# Fitting a minibinder to an archaeal 16S rRNA aminocarboxypropyltransferase

A surface made largely of loops poses a mixed chemical problem. Its nonpolar side chains lie beside charged groups and exposed backbone, so a binder must cover the former without leaving the latter stripped of water and short of partners. The site considered here, on an archaeal 16S rRNA aminocarboxypropyltransferase, combines such loops with stretches of helix.

Target sequence: MENNPRLTVYHADQCAPKKCTGLKLKRFGFARIVKKIKFLPKRAIVLNPFSKIAFSASDRNRIQDFGLVALDCSWDKVQNVILKHVKGTSRCLPILIAGNPVNYGKTTKLTTVEALSAGLYISGFKEKAKTILSVFSWGHNFFDLNYELLERYCLAKNSTEIIQIQESISKDK

Starting minibinder, 67 residues: QEAATFLRFLRMLLSKGEITADEAIKLLNIFIEFNGFSKKETKKYKKKVKQILIDNGKDKYLKKVDQ

Every structure and binding outcome described here is computed rather than measured. Each variant is made from, and compared with, the best design so far, called the template. Mutations always refer to the binder.

## Helix 1 and the surface around target I95 and T108

In a word, the predicted effect of L13R is neutral. In binder helix 1, leucine rests against target T108, whereas arginine lies against target K109, bringing two positive charges together. The salt bridge from binder K26 to target D76 also disappears. These apparent drawbacks carry no clear net cost, and the template keeps L13.

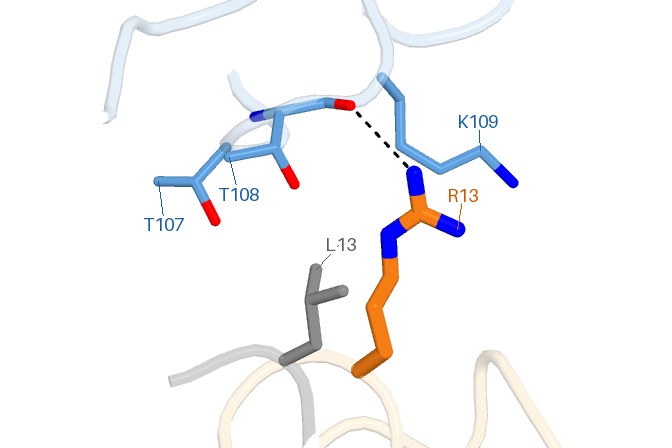
L13R beside target T107, T108 and K109, with the old side chain in gray, the new one in orange and target residues in blue. Throughout, dashed lines are the polar contacts of just the one model drawn; the text goes by what most predictions agree on, which may be fewer bonds.

Where R8F and F9N are made together, predicted affinity climbs sharply. Both lie in helix 1. F8 gives up the arginine's salt bridge to target E167, keeps contact with I95 and Q166, and adds S170. N9 touches target T108, as the phenylalanine did, but also forms a hydrogen bond to the backbone of L93. Nearby, binder A3 gains a backbone hydrogen bond with target K52.

A ring plausibly suits the nonpolar side chain of target I95, while a small amide suits exposed loop backbone, although this variant cannot divide the credit. Both mutations enter the template.

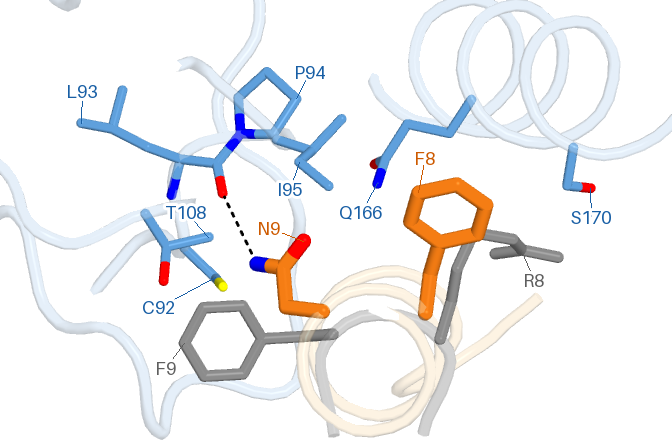
R8F and F9N with target L93, I95, T108, Q166 and S170.

## The loops at target N48 and T107

The F34Y variant, built from this new template, is predicted to bind neither more strongly nor more weakly. In binder helix 2, F34 touches target N48, F50, S51, L83, V86, K87 and S90. Tyrosine retains the packing against F50 and L83 and makes hydrogen bonds to N48 and S90. The polar bonds may simply offset the lost packing. F34 stays.

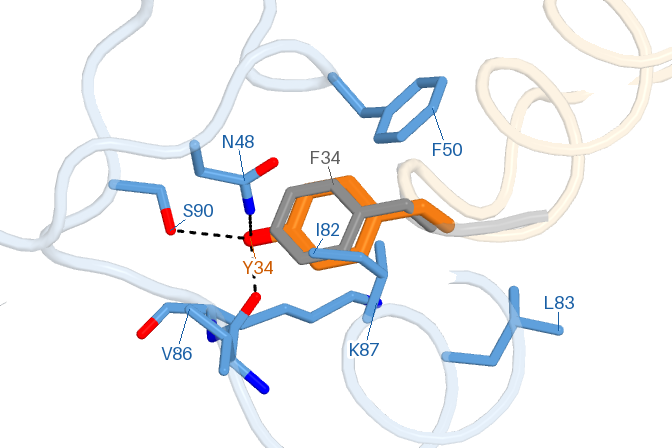
F34Y among target N48, F50, L83, V86, K87 and S90.

If K16M is introduced, binding is expected to suffer severely. The lysine, in helix 1, donates a hydrogen bond to target T107. Methionine cannot replace it and settles against target K106. Binder E18 shifts into salt bridges with target K106 and K109 while losing its bond to the T107 backbone, and binder N9 loses its bond to target L93. The damage may therefore reflect a wider disturbance that the new salt bridges cannot repay. The template keeps K16.

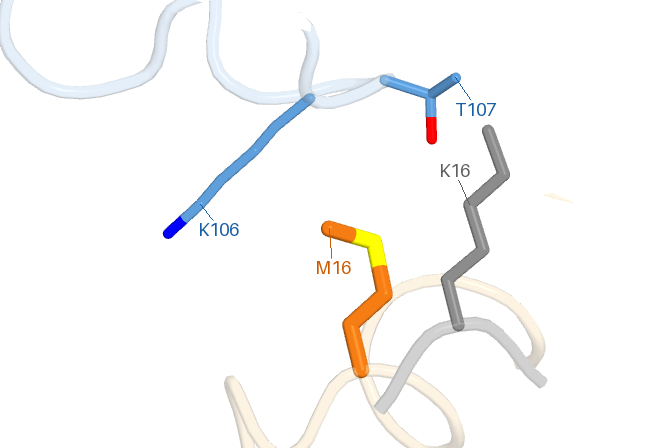
K16M beside target K106 and T107.

## The binder's amino terminus and the face of helix 1

Together, A4M and T5H seem to diminish predicted affinity greatly. At the start of helix 1, A4 touches target I163, but methionine finds no steady partner. T5 lies against target C92 and hydrogen bonds to Q166. Histidine keeps the C92 contact, but trades the Q166 bond for bonds to the target backbone at S51 and K52 and packing along K52, I53 and A54.

Binder N9 again loses its bond to target L93, and binder E2 its salt bridge to target K52. Extra bulk may unseat this end of the helix, though neither mutation can be blamed alone. Neither is kept.

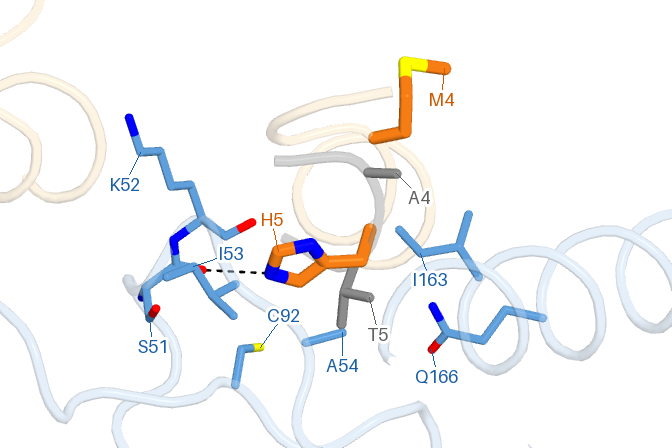
A4M and T5H with target S51, K52, C92, I163 and Q166.

As for N9Y, the modelled binder holds the target more loosely. Tyrosine preserves the asparagine's contact with target T108 and its bond to the L93 backbone, and adds a bond to the P94 backbone and packing against C92 and I95. However, binder E18 loses its hydrogen bonds and packing with target T107. The large ring may gain its local contacts at the expense of the fit elsewhere. N9 is retained.

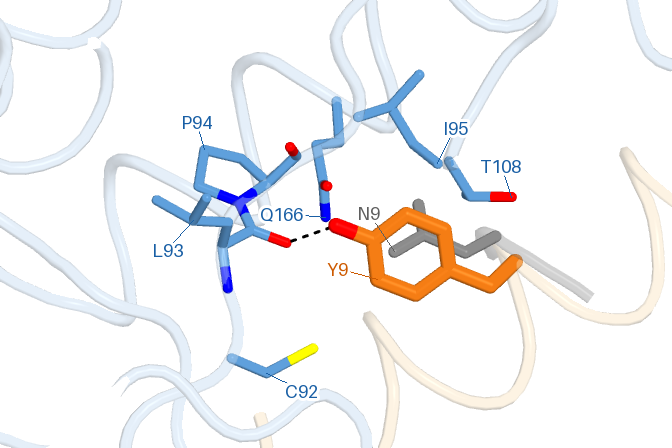
N9Y with target C92, L93, P94, I95 and T108.

The prediction for Q1I is best summed up as neutral. The binder's terminal glutamine only grazes target I163, while isoleucine packs against it. The pairing is chemically sensible, but a contact at a presumably mobile chain end may be worth little. Q1 stays.

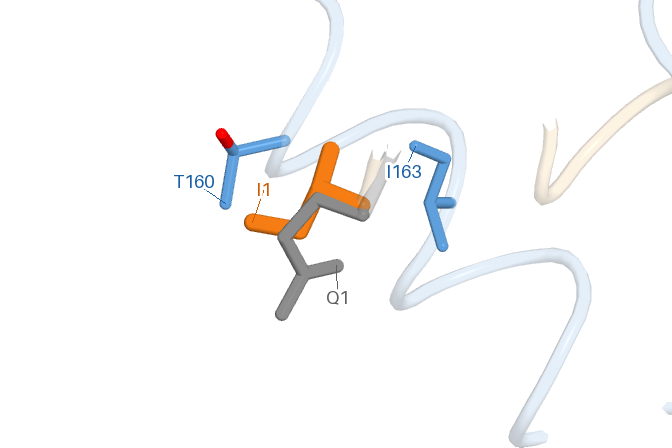
Q1I near target T160 and I163.

With L13Y in place, computed affinity rises steeply. In the current template, L13 touches only target T107, whereas tyrosine spans W75, I95, T107 and T108. Neighboring polar groups gain as well: binder N9 adds a hydrogen bond to the backbone of target I95, and binder E18 adds one to the backbone of target T108.

The broad ring appears to fill a space between target loops that neither leucine nor the arginine tried earlier fills. Because this is a single mutation, the gain can be assigned to it, and Y13 joins the template.

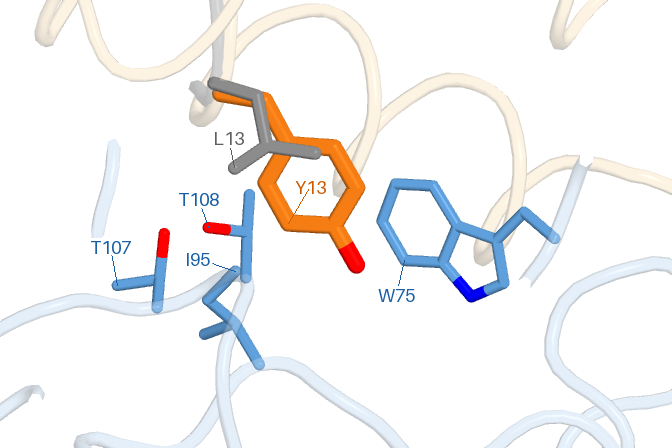
L13Y among target W75, I95, T107 and T108.

Built from that template, the F8K variant is predicted to be a far weaker binder. F8 lies against target I95, Q166 and I169. The lysine variant cannot be placed reliably on the target, so its contacts are unknown. A reasonable inference is that a flexible, charged side chain is a poor substitute for a ring on this largely nonpolar patch. F8 remains.

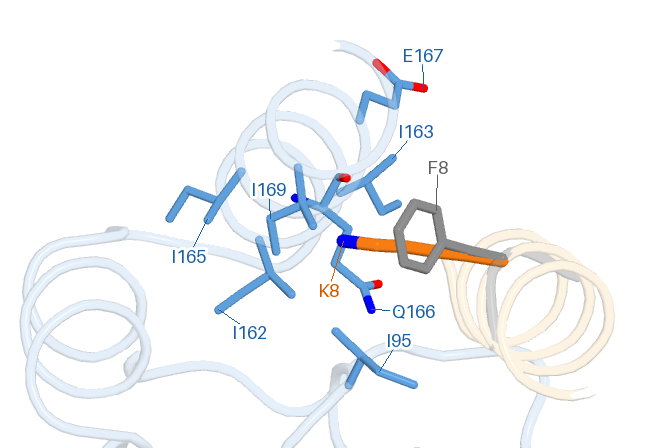
F8K, laid onto the earlier design's pose, with target I95, Q166, E167 and I169.

## Around target F50 and the flanking contacts

If I30T is introduced, the expected result is no change in binding. Isoleucine at this helix 2 position touches target F50, and the smaller, more polar threonine does the same. Both branch at the beta carbon, which may provide all the shape this contact needs. The template keeps I30.

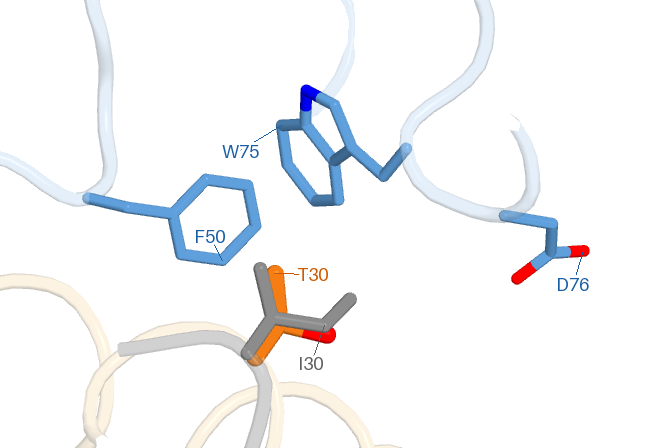
I30T near target F50, W75 and D76.

The combination of F6V and E18L appears to cut modelled affinity sharply. In helix 1, valine still reaches target F50 and also touches C92, but the pairing of two aromatic rings is gone. In the binder loop that follows, leucine stays against target K106, T107 and T108, yet cannot make the glutamate's hydrogen bonds to the side chains and backbone of both threonines. Either loss could matter, and this variant does not separate them. Both mutations are set aside.

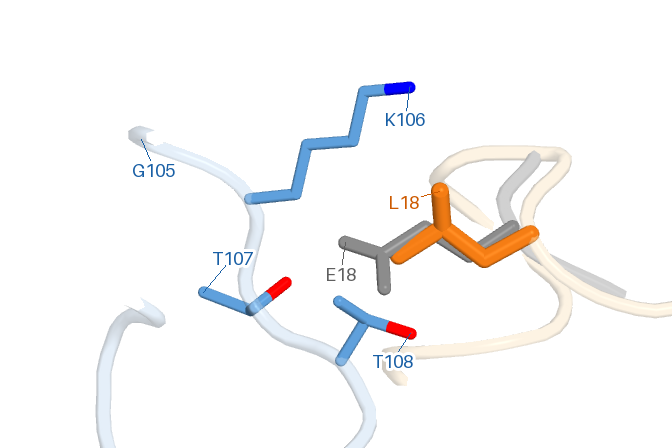
E18L beside target G105, K106, T107 and T108.

In the case of F8Y with F31I, the binder is predicted to hold the target much more loosely. Y8 keeps contact with target I95 but loses Q166 and I169. In helix 2, I31 keeps target F50 but loses K52, and binder E2 also parts from that lysine. The added hydroxyl may fit poorly at position 8, the smaller residue at 31 may leave target K52 unsupported, or both. The template retains its phenylalanines.

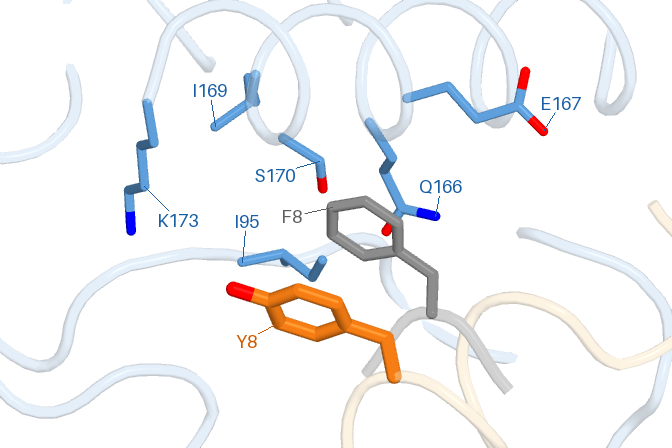
F8Y with target I95, Q166, I169 and S170.

For A3G, the prediction in a word is better. Both residues, in the binder's opening loop, make a backbone-to-backbone hydrogen bond with target K52. The new contact lies elsewhere, in a bond from binder N35 to the backbone of that same lysine. Glycine permits backbone angles that alanine disfavors and may let the loop settle more comfortably, though the contacts alone do not establish this. G3 is carried forward.

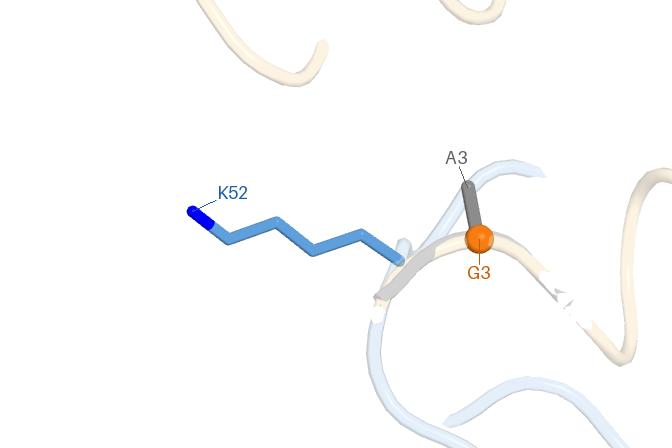
A3G beside target K52.

Where F34L is made, predicted affinity is preserved. Leucine keeps target F50 and L83 and adds Q79, while giving up S51, V86, K87 and S90. Phenylalanine, tyrosine and leucine all reach F50 and L83, suggesting that this is the useful part of the contact. The bond from binder N35 to target K52 also disappears without clear cost, so it is unlikely to explain the benefit of G3 by itself. F34 stays.

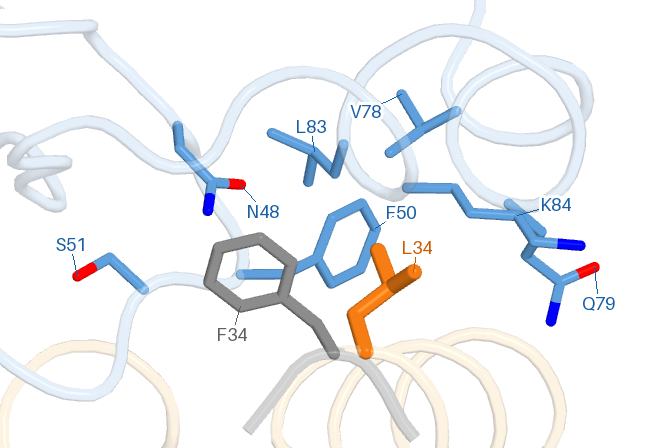
F34L among target N48, F50, S51, Q79 and L83.

## Polar partners at target K52, T107 and Q166

Made from the same template, the E2Q variant is computed to be neither stronger nor weaker. Glutamine in the opening loop still lies against target K52 but cannot form the glutamate's salt bridge. Water competes well for exposed charges, which may explain why this pair contributes so little. E2 is retained.

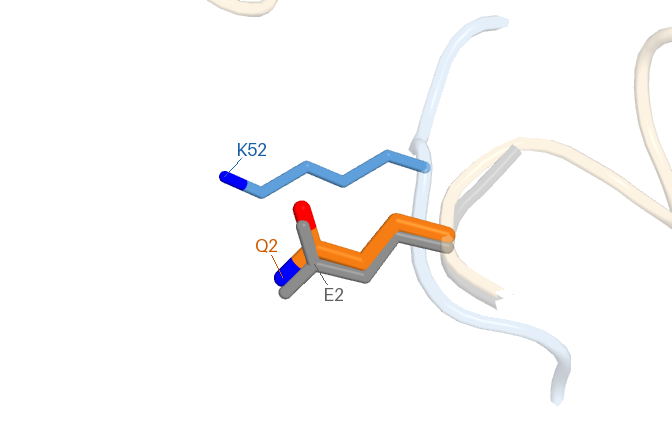
E2Q beside target K52.

If E18Q is introduced, the predicted verdict is no change. Glutamine remains against target K106 and T108, but the hydrogen bonds to T107 and T108 vanish, as does the contact between binder K16 and target T107. Those bonds thus appear dispensable. The earlier loss with F6V and E18L may instead stem from removing the F6 ring or from placing leucine against a polar loop. The template keeps E18.

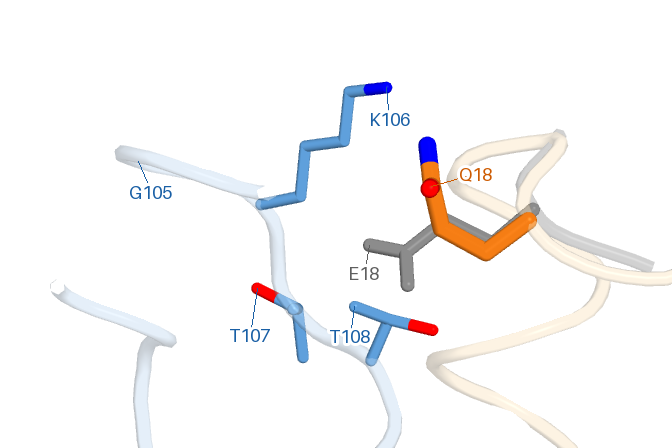
E18Q with target G105, K106, T107 and T108.

Paired, F8K and N9A seem to lower computed affinity greatly. K8 touches target Q166 and hydrogen bonds to S170, but abandons the ring's contacts with I95 and I169. A9 scarcely reaches target I95 and cannot reproduce the asparagine's bonds to Q166 and the backbone of L93 and I95. Binder Y13 loses its contact with target I95 too. Since F8K was already very damaging alone, the cost of N9A remains uncertain. Neither is adopted.

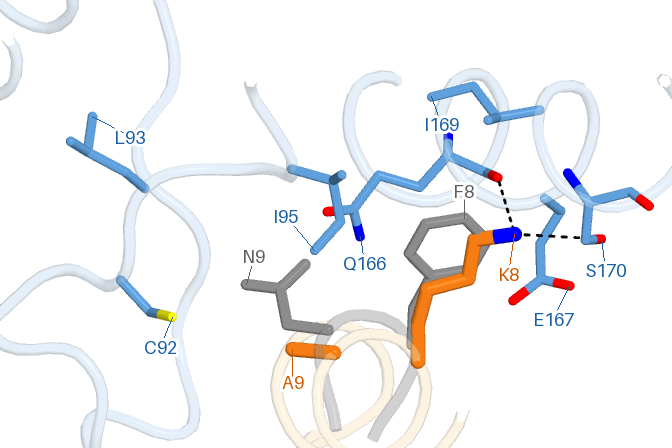
F8K and N9A with target L93, I95, Q166, I169 and S170.

## The interface as a whole

The best design of the series carries A3G, R8F, F9N and L13Y, and is predicted to bind far better than the starting design.

Final sequence: QEGATFLFNLRMYLSKGEITADEAIKLLNIFIEFNGFSKKETKKYKKKVKQILIDNGKDKYLKKVDQ

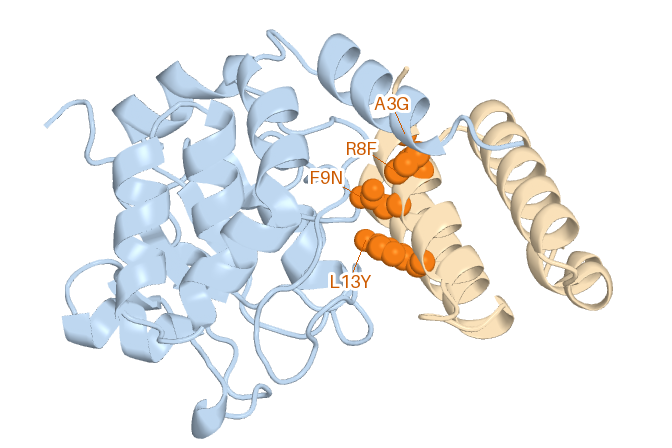
The final complex, with the target in pale blue, the binder in pale orange and the side chains that differ from the start as orange spheres.

The predictions favor a binder whose first helix surrounds target I95. Phenylalanine at position 8 covers the patch running toward target I169, asparagine at 9 meets exposed loop backbone, and tyrosine at 13 bridges to target W75, T107 and T108. They also favor glycine at binder position 3 and lysine over methionine at 16. Small residues at 4 and 5, and rings at 6 and 31 against target F50, are prudent to keep, although the evidence for them comes only from paired mutations.

Other binder positions allow more freedom: 1 accepts isoleucine, 2 and 18 accept glutamine, 30 accepts threonine, and 34 accepts tyrosine or leucine. The predictions argue chiefly against a positive charge at 8, a bulky ring at 9, and substitutions that add local contacts while disturbing the seating of helix 1 on the target's loops.